Designing a nanobody against Pseudomonas MipA

The target is the structural protein MipA from Pseudomonas, and the sequence used here may represent only one domain. The binding site consists mostly of strands and their adjoining loops, mixing charged side chains with nonpolar patches. The binder is a nanobody of 122 residues.

Target sequence: MLRSLCLSLTSCCLFLPSDSVHAEDWRYSLRAGAASVPRYSGSDERVVAPLLDGEIVSPYGFFLDSEKGLGWAFDEDDFGLSVYIGASDTRKDRKTGFKGSDDLNGMGSIKSRPVLGLDGTYHMGPIILGASYEHALEEDDEAHDTGSAWNRLKLSISAPFYEGDYGKVVGGLNSQFGDSNYMRTWYGVSAGQASRSQFRAYDTKGGLVSRGADLTWSLPINDHWSVSTVLAVQYLGKEAADSPIVEQRMQTSVAGQVVYNF

Starting nanobody: QVQLVESGGGSVQAGGSLRLSCAASGSTLIINVMGWYRQAPGKQRELVAAISRSGFTKYADFVKGRFTISRDNAKNTVYLQMNSLKPEDTAVYYCKARASLGLDLPVVYDYWGQGTQVTVSS

Structure prediction before any mutation:
Amino acid sequence: MLRSLCLSLTSCCLFLPSDSVHAEDWRYSLRAGAASVPRYSGSDERVVAPLLDGEIVSPYGFFLDSEKGLGWAFDEDDFGLSVYIGASDTRKDRKTGFKGSDDLNGMGSIKSRPVLGLDGTYHMGPIILGASYEHALEEDDEAHDTGSAWNRLKLSISAPFYEGDYGKVVGGLNSQFGDSNYMRTWYGVSAGQASRSQFRAYDTKGGLVSRGADLTWSLPINDHWSVSTVLAVQYLGKEAADSPIVEQRMQTSVAGQVVYNF
Amino acid sequence: QVQLVESGGGSVQAGGSLRLSCAASGSTLIINVMGWYRQAPGKQRELVAAISRSGFTKYADFVKGRFTISRDNAKNTVYLQMNSLKPEDTAVYYCKARASLGLDLPVVYDYWGQGTQVTVSS
């Protein structure tokens, strides 16, 4: 969700359906908006980035989505599961458009790589339990010191706080975990990186990446248009926060979107 | 706002059949799952049957092949064909729809119909 807001700069217009042949069984949506986010996880610098997202959902459970990629979703009364192939986040080692920071000079950039994802949800009345797992494939680029395959897990719980004439507000809590390769990729500083940057070397172990909370407001306006706003905070775990690249342990984000459903 | 309109309830003799319908309207949301629950007096509301957008079905054990759920995605309508009805099937039947704005948004809406009475006389 907010972890992918910067990845949503890709245009979804390339996937617009043909007007006369789309059936009511297929769902198409476009989303546009903006987010204020840290320039990288751990940064004290902010950027306002555009959000441009699209989504195609087949009647057979297959989907193409600008955030998750290509996947398949199974839903039962209280249980939902999806599997997908997508792309990981990036980090630039210089200020570039809506990403990166000059503070990271010499660290090398982290490129997007293929991700295999698995999401599960379970509804306990109004409460939603979630688990999300991603495996990022290794990268062949030796110049970045960060090419190892990594794994991450997010566990979440959410509940509605308001539902009425002014929409619905859902609040959530989460904990995120990464293996040692994940932590080294996003928060480590290798000997090579230390020699090229302002940062001391820092090795790290797998474990807690962050704990977070979020509020999501949404309002269906009519049969086609909806609006949504997300406020999120992530408090980095000790292993991440002790990284010399982390300037601020509390990471905050705000995003707003307008959604059109065909 | 999604609105659910139920129809098809009523009274029938044991062994008879009824067909319930539930139409969802007013949606800007993806309706991922639709289904039927029932509640007899003094009992907890229980699942009868559910069907996903993709056609996957789930039935409660007590259905035992007597009921068939189906879905017309073009009309956002779910049907429950109830055959071989027994007096134990007497209950208020509620339509439920679970909807979302999109796959990446964490907000899910559960909508319930007003309920339709099904009465099976011996």
């Amino acid at each position: 969700m907010l972890r992918s807001l910067c990845l949503s700069l890709t245009s979804c217009c390339l996937f617009l359906p043909s007007d006369s042949v789309h059936a009511e069984d297929w769902r198409y949506s476009l989303r546009a908006g903006a987010a204020s986010v840290p320039r990288y996880s751990g940064s004290d610098e902010r950027v306002v980035a555009p959000l441009l997202d699209g989504e195609i959902v087949s009647p057979y459970g297959f989907f193409l989505d600008s955030e998750k990629g290509l996947g398949w979703a199974f839903d039962e009364d209280d249980f939902g599961l999806s599997v997908y192939i997508g792309a990981s986040d990036t980090r630039k080692d210089r200020k570039t458009g809506f990403k990166g920071s000059d503070d990271l000079n010499g660290m090398g950039s982290i490129k997007s790589r293929p991700v295999l994802g698995l999401d599960g949800t379970y509804h306990m009345g109004p409460i939603i339990l979630g688990a999300s797992y991603e495996h990022a494939l290794e990268e062949d680029d030796e110049a970045h010191d960060t090419g190892s395959a990594w794994n991450r897990l997010k566990l979440s719980i959410s509940a509605p706080f308001y539902e009425g004439d002014y929409g619905k507000v859902v609040g959530g809590l989460n904990s995120q975990f990464g293996d040692s390769n994940y932590m080294r990729t996003w928060y480590g500083v290798s000997a090579g990186q230390a020699s090229r940057s302002q940062f001391r070397a820092y090795d790290t172990k797998g474990g807690l990446v962050s704990r977070g909370a979020d509020l999501t407001w949404s309002l269906p306006i009519n049969d086609h248009w909806s609006v949504s706003t997300v406020l999120a905070v992530q408090y980095l775990g000790k292993e991440a926060a002790d990284s010399p690249i982390v300037e601020q342990r509390m990471q905050t984000s705000v995003a707003g979107q307008v959604v059109y459903n065909f | 706002q999604v609105q659910l309109v139920e129809s098809g309830g009523g009274s029938v003799q044991a062994g008879g059949s009824l067909r319930l319908s539930c139409a969802a309207s007013g949606s800007t949301l993806i309706i991922n799952v639709m289904g039927w629950y029932r509640q007899a007096p003094g009992k907890q509301r229980e699942l009868v049957a559910a069907i996903s957008r993709s056609g996957f079905t789930k039935y409660a054990d007590f259905v035992k092949g007597r009921f068939t759920i189906s879905r017309d995605n073009a009309k956002n309508t779910v049907y429950l064909q109830m055959n071989s009805l027994k007096p134990e099937d007497t209950a208020v039947y509620y339509c439920k729809a679970r909807a979302s704005l999109g796959l990446d948004l964490p907000v899910v809406y559960d909508y319930w119909g007003q309920g339709t009475q099904v009465t099976v006389s011996s």

Residues are numbered sequentially along each chain, without an antibody numbering scheme. Every structure and binding effect described here is computed, and none is measured. Each round makes substitutions in the template, meaning the best design so far.

Round 1 changes leucine 29 to isoleucine in the binding loop CDR1 and tyrosine 109 to valine in CDR3. The binder is predicted to hold the target far more loosely than the template does. No reliable pose emerges, so the new contacts are unknown. Leu29 only grazes the target, whereas Tyr109 lies against target Lys168 and Pro220 and hydrogen bonds to Ser218. Valine has neither its ring nor its hydroxyl, a plausible cost.

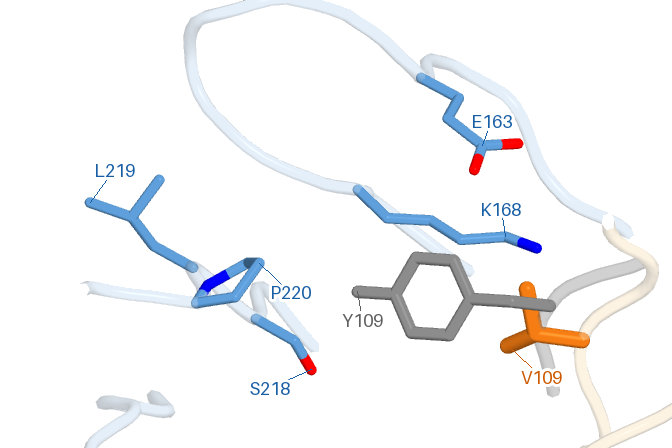
Tyrosine 109 to valine near target Lys168, Ser218 and Pro220, with the old side chain gray, the new one orange and target residues blue. These views use one predicted model apiece and draw its polar contacts as dashes; the description keeps to bonds found in a majority of the models.

Round 2 changes lysine 58 to proline in CDR2 and leucine 105 to valine in CDR3. The variant's predicted binding underperforms the template's. Leu105 just reaches target Gln257 and Val259, and the shorter valine makes no lasting contact. Position 58 remains marginal, though proline may strain its backbone. The starting template stays.

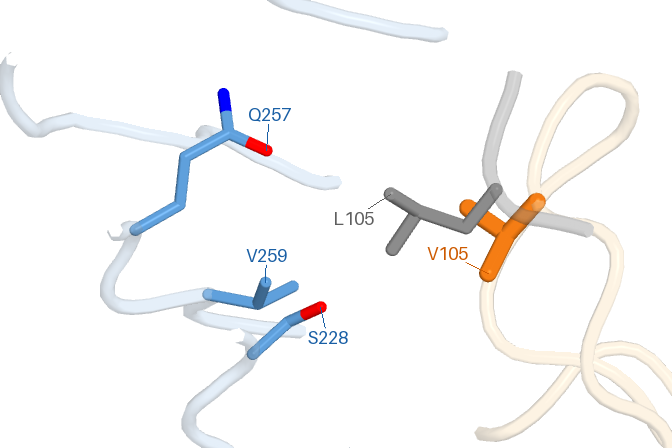
Leucine 105 to valine near target Ser228, Gln257 and Val259.

Round 3 changes glycine 102 to phenylalanine and aspartate 104 to asparagine, both in CDR3. The computed strength of binding grows. Where glycine offers almost nothing, Phe102 spreads across target residues 29 to 31 and 53 to 55. Asp104 forms a salt bridge with target Arg31 but also sits near the acidic Glu55, Asp65 and Glu67. Neutral asparagine gives up the bridge and hydrogen bonds to Asp65. Added packing and reduced repulsion may both contribute, and the pair enters the template.

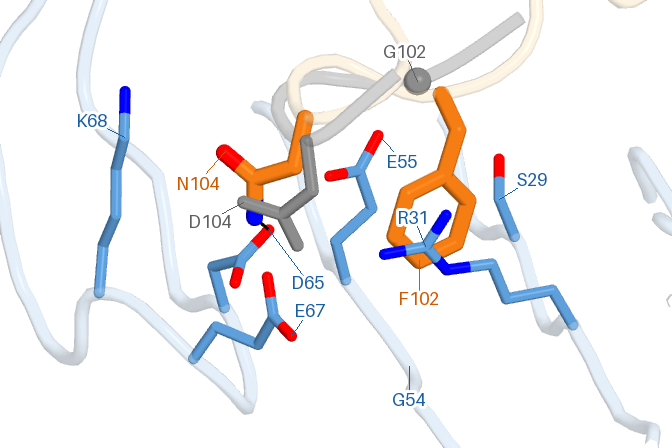
Glycine 102 to phenylalanine and aspartate 104 to asparagine near target Arg31, Glu55, Asp65 and Glu67.

Round 4 changes leucine 103 to phenylalanine and tyrosine 109 to aspartate in CDR3. The binder is expected to grip more loosely than the template. Phe103 preserves leucine's contacts with target Val57 and Phe63, trading packing on Glu55 for Ala73. Asp109 forms a salt bridge with target Lys168, but leaves Pro220 and approaches the like-charged Glu163. The bridge may be poor compensation for an aromatic ring, and neither substitution is kept.

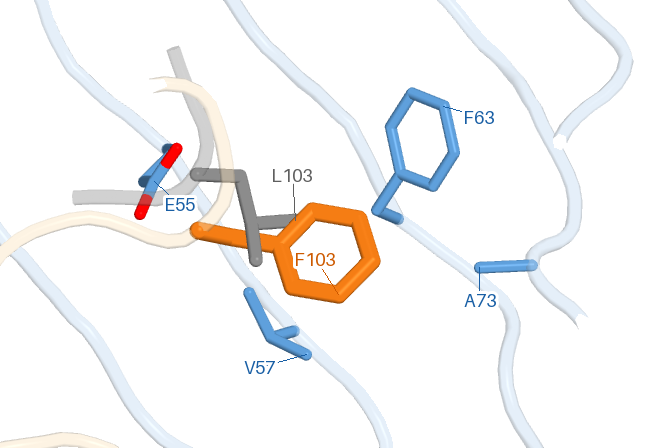
Leucine 103 to phenylalanine near target Glu55, Val57, Phe63 and Ala73.

Round 5 changes arginine 53 to aspartate in CDR2 and asparagine 104 to tyrosine in CDR3. Predicted binding falls far short of the template's, and no dependable pose is found. In the template, Arg53 hydrogen bonds to the target backbone at Asp25 and Ser58, which aspartate cannot do in the same way, and Asn104 bonds to target Asp65. Either loss could matter.

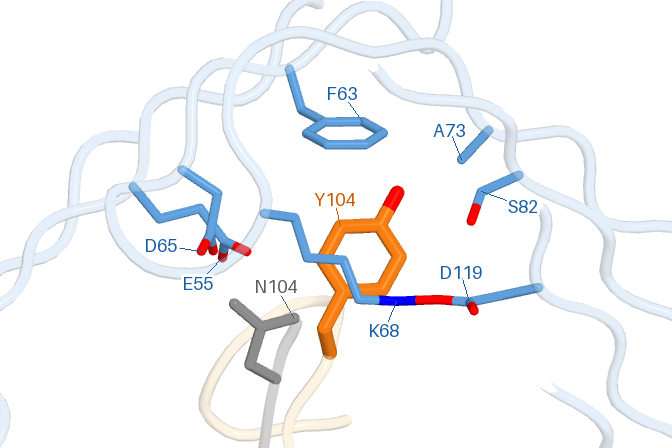
Asparagine 104 to tyrosine near target Phe63, Asp65, Lys68 and Asp119.

Round 6 changes leucine 103 to asparagine and asparagine 104 to tryptophan. The modelled strength of binding persists at about the same level. Asn103 adds a hydrogen bond to target Glu55 but leaves Val57 and Phe63. Trp104 drops the bond to target Asp65 and rests on Phe63, Lys68 and Asp119. Gains and losses may cancel, and bulk at 104 is evidently tolerable in this pairing. The template is unchanged.

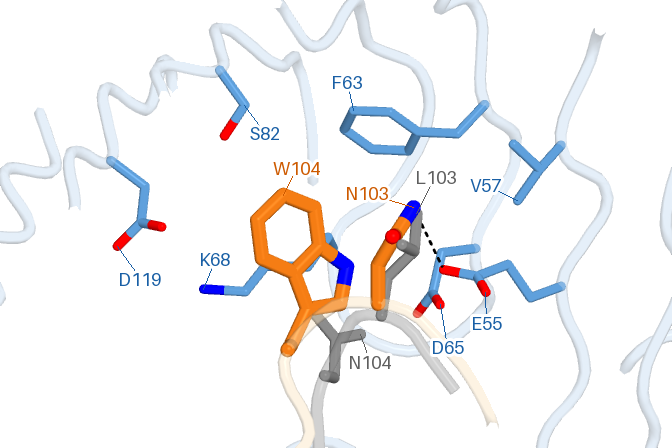
Leucine 103 to asparagine and asparagine 104 to tryptophan near target Glu55, Phe63, Lys68 and Asp119.

Round 7 changes serine 27 to histidine and leucine 29 to serine in CDR1. The binder is predicted to hold on more tightly than the template. Both original residues merely brush the target. His27 now packs against target Asp223 and His224 and hydrogen bonds to the backbone of Asn222 and Asp223, while the binder's Ser29 bonds to the backbone of target Phe262. Polar side chains appear to suit these accessible backbone groups, and both are carried forward.

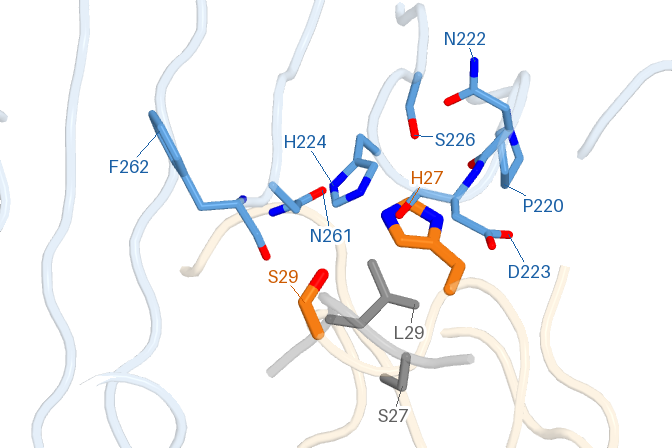
Serine 27 to histidine and leucine 29 to serine near target Asn222, Asp223, His224 and Phe262.

Round 8 changes leucine 105 and tyrosine 109, both to tryptophan. In the prediction, this variant outperforms the template. Replacing a leucine that scarcely makes contact, Trp105 packs against target Arg31, Ser228 and Val259 and hydrogen bonds to Ser218. Trp109 loses tyrosine's hydrogen bonds but covers target Lys168, Ser218 and Pro220. The broad rings probably fill this strand surface better, although their contributions cannot be separated. Both join the template.

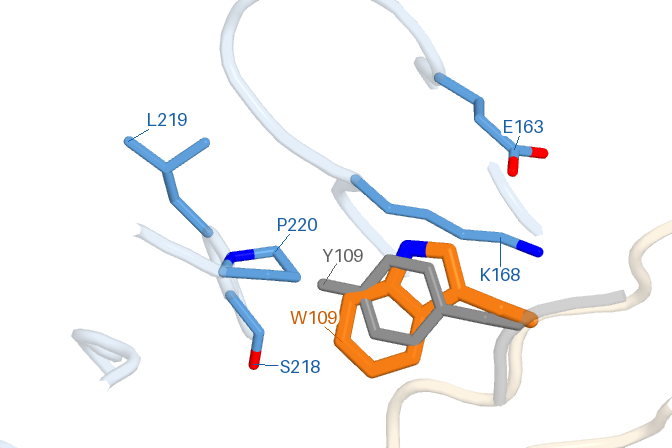
Tyrosine 109 to tryptophan near target Lys168, Ser218 and Pro220.

Round 9 changes serine 29 to valine and tryptophan 109 to glutamine. Computed binding strength shrinks sharply. In the current template, the binder's Ser29 packs on target Asn261 and makes a backbone hydrogen bond to Arg27; valine keeps neither interaction. Gln109 bonds to target Glu163 and still meets Lys168, but uncovers Ser218 and Pro220. As in round 4, a polar interaction seems a weak replacement for the ring.

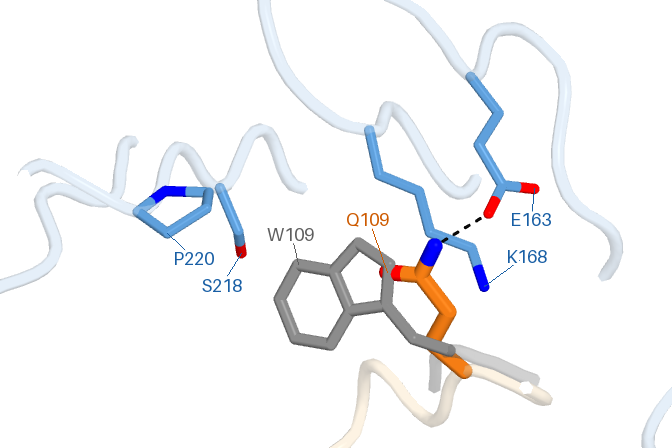
Tryptophan 109 to glutamine near target Glu163, Lys168, Ser218 and Pro220.

Round 10 changes serine 29 to leucine and tryptophan 105 to arginine. The modelled hold is much looser than the template's. Leu29 retains the backbone bond to target Arg27 but leaves Asn261, and the nearby binder His27 loses its bonds to the target loop. Arg105 forfeits all of tryptophan's packing and places a positive charge beside target Arg31, where repulsion is likely.

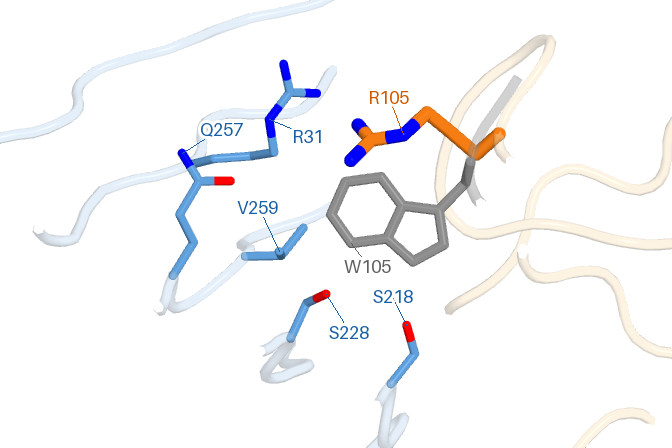
Tryptophan 105 to arginine near target Arg31, Ser218, Ser228 and Val259.

Round 11 changes isoleucine 30 to proline in CDR1 and leucine 101 to methionine in CDR3. The variant is predicted to bind less well than the template. Pro30 adds target Arg27 to the existing contact with Asn261, and Met101 extends leucine's packing on target Ser226 and Val259 to Ser218 and Ser228. However, the backbone hydrogen bonds from position 101 to target Arg27 and Asn261 disappear, as do the binder's His27 bonds. Wider packing may not repay these losses.

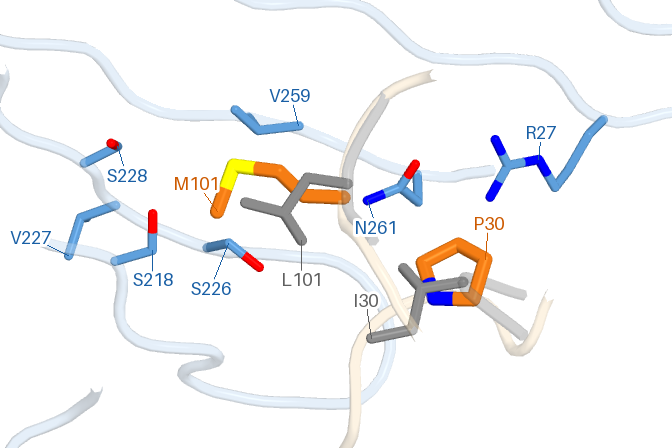
Isoleucine 30 to proline and leucine 101 to methionine near target Arg27, Ser226, Val259 and Asn261.

Round 12 changes isoleucine 30 to serine in CDR1 and serine 52 to valine in CDR2. The expected strength of binding drops steeply. Ser30 hardly reaches target Asn261, against which isoleucine packs, while Val52 meets target Asp75 as serine does. The framework residues Tyr37 and Leu47 also stop packing on target Asp77. These modest changes do not fully explain so large a decline.

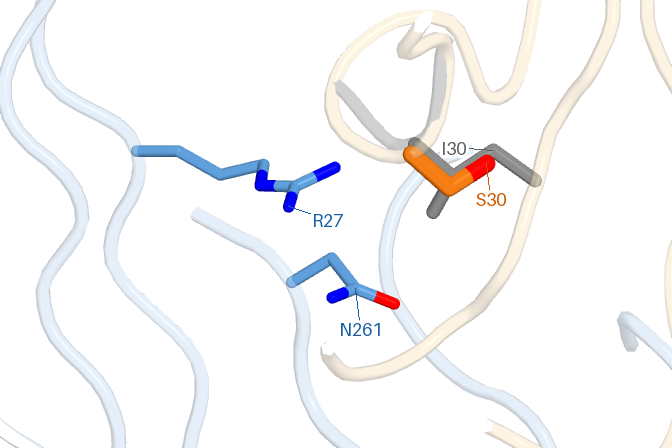
Isoleucine 30 to serine near target Arg27 and Asn261.

Round 13 changes serine 29 to glutamine in CDR1 and arginine 98 to lysine in CDR3. The binder is predicted to hold about as tightly as the template, which is retained. Gln29 exchanges serine's contacts for a hydrogen bond to target His224 and packing on Phe262. Lys98 loses arginine's interactions with target Asp78 and His123 but bonds to the backbone of Glu76 and Asp77. Position 29 thus seems to accept a longer side chain when it is polar.

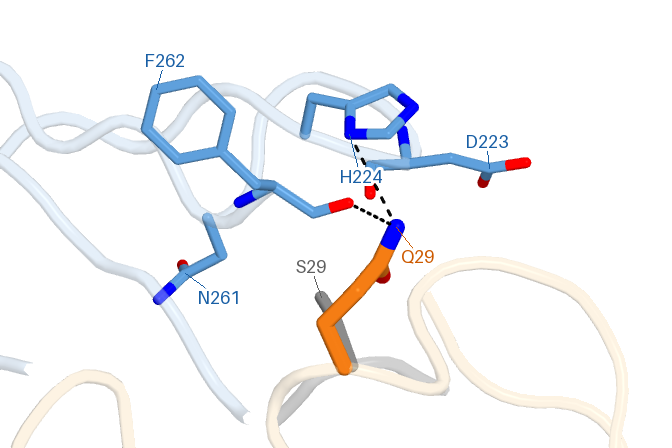
Serine 29 to glutamine near target His224, Asn261 and Phe262.

Round 14 changes glycine 26 to isoleucine in CDR1 and leucine 101 to asparagine in CDR3. Computed binding trails the template's. Ile26 gains packing on target Asp223, and Asn101 adds a hydrogen bond to target Asn261 while leaving Ser226. The binder's His27 again loses its bonds to the target loop, perhaps because the flexible glycine beside it helps to position it.

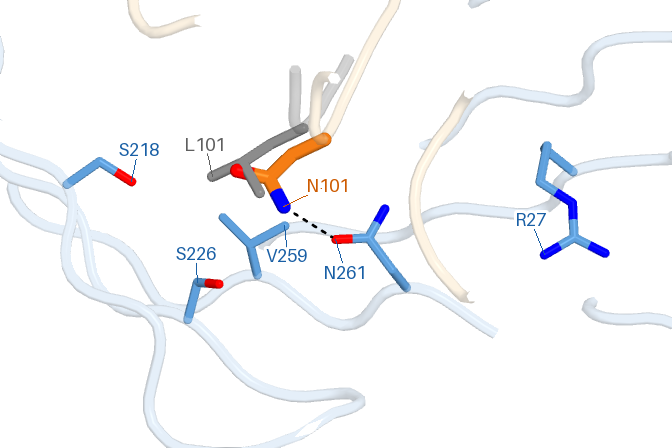
Leucine 101 to asparagine near target Ser226, Val259 and Asn261.

Round 15 changes isoleucine 30 to leucine and tryptophan 105 to isoleucine. The predicted strength of binding shrinks. Leu30 preserves the contact with target Asn261, but Ile105 only skims target Arg31, Ser228 and Val259 and cannot hydrogen bond through its side chain to Ser218. Nonpolar character alone seems insufficient at 105 without tryptophan's reach.

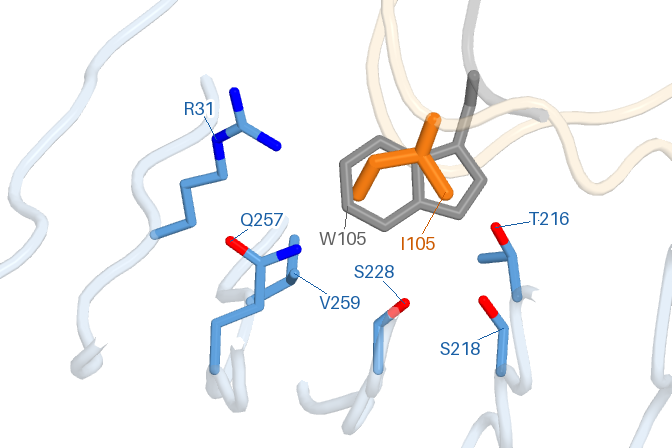
Tryptophan 105 to isoleucine near target Arg31, Ser218, Ser228 and Val259.

Round 16 changes histidine 27 to phenylalanine in CDR1 and arginine 53 to threonine in CDR2. The binder's modelled grip is looser than the template's. Phe27 lacks histidine's ring nitrogens and only brushes target Asp223, losing both hydrogen bonds and packing. Position 53 makes little contact in this template, and threonine changes that little, so the histidine is the likelier loss.

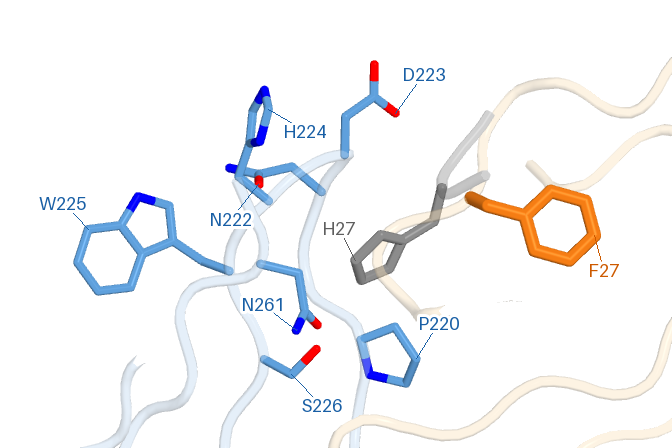
Histidine 27 to phenylalanine near target Asn222, Asp223 and His224.

Round 17 changes alanine 50 to histidine in CDR2 and proline 106 to serine in CDR3. The variant is expected to underperform the template. His50 extends alanine's contact with target Asp77 to Glu76, but the binder's Tyr37 and Leu47 no longer pack on Asp77, suggesting crowding. Ser106 gives up proline's contact with target Thr216 and may also loosen the loop.

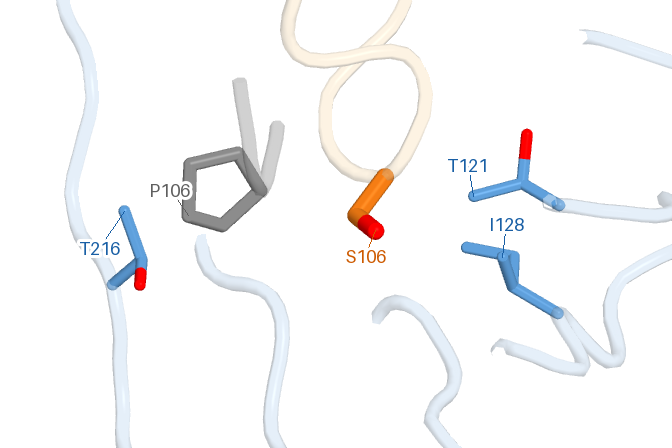
Proline 106 to serine near target Thr121, Ile128 and Thr216.

The best design is the template from round 8, which carries the new residues His27, Ser29, Phe102, Asn104, Trp105 and Trp109. Its interface is modelled with confidence, and it is predicted to bind far better than the starting nanobody.

Final nanobody: QVQLVESGGGSVQAGGSLRLSCAASGHTSIINVMGWYRQAPGKQRELVAAISRSGFTKYADFVKGRFTISRDNAKNTVYLQMNSLKPEDTAVYYCKARASLFLNWPVVWDYWGQGTQVTVSS

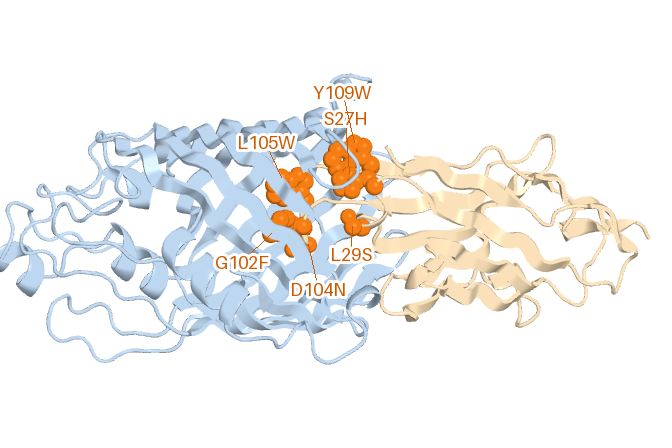
The final complex, with the target pale blue, the binder pale orange and side chains that differ from the start as orange spheres.

Because substitutions come in pairs, preferences at single positions are inferences. The predictions favor a CDR3 that lays large aromatic side chains across the target's strands: Phe102 over target residues 29 to 31 and Glu55, Trp105 over Arg31, Ser228 and Val259, and Trp109 over Lys168, Ser218 and Pro220. The binder's Leu101, Leu103, Pro106, Val107 and Val108 supply further packing, and a neutral residue at 104 seems to suit its acidic surroundings.

In CDR1, they favor histidine at 27 to bond with the target's Asn222 and Asp223, a polar residue at 29, and isoleucine at 30 against target Asn261. The binder's Lys58, Lys96 and Arg98 complement the target's Glu76, Asp77 and Asp78 with salt bridges. The predictions argue against smaller or charged residues at 105 and 109, nonpolar residues at 29, and substitutions that add local contact while disturbing the hydrogen bonds of the binder's His27.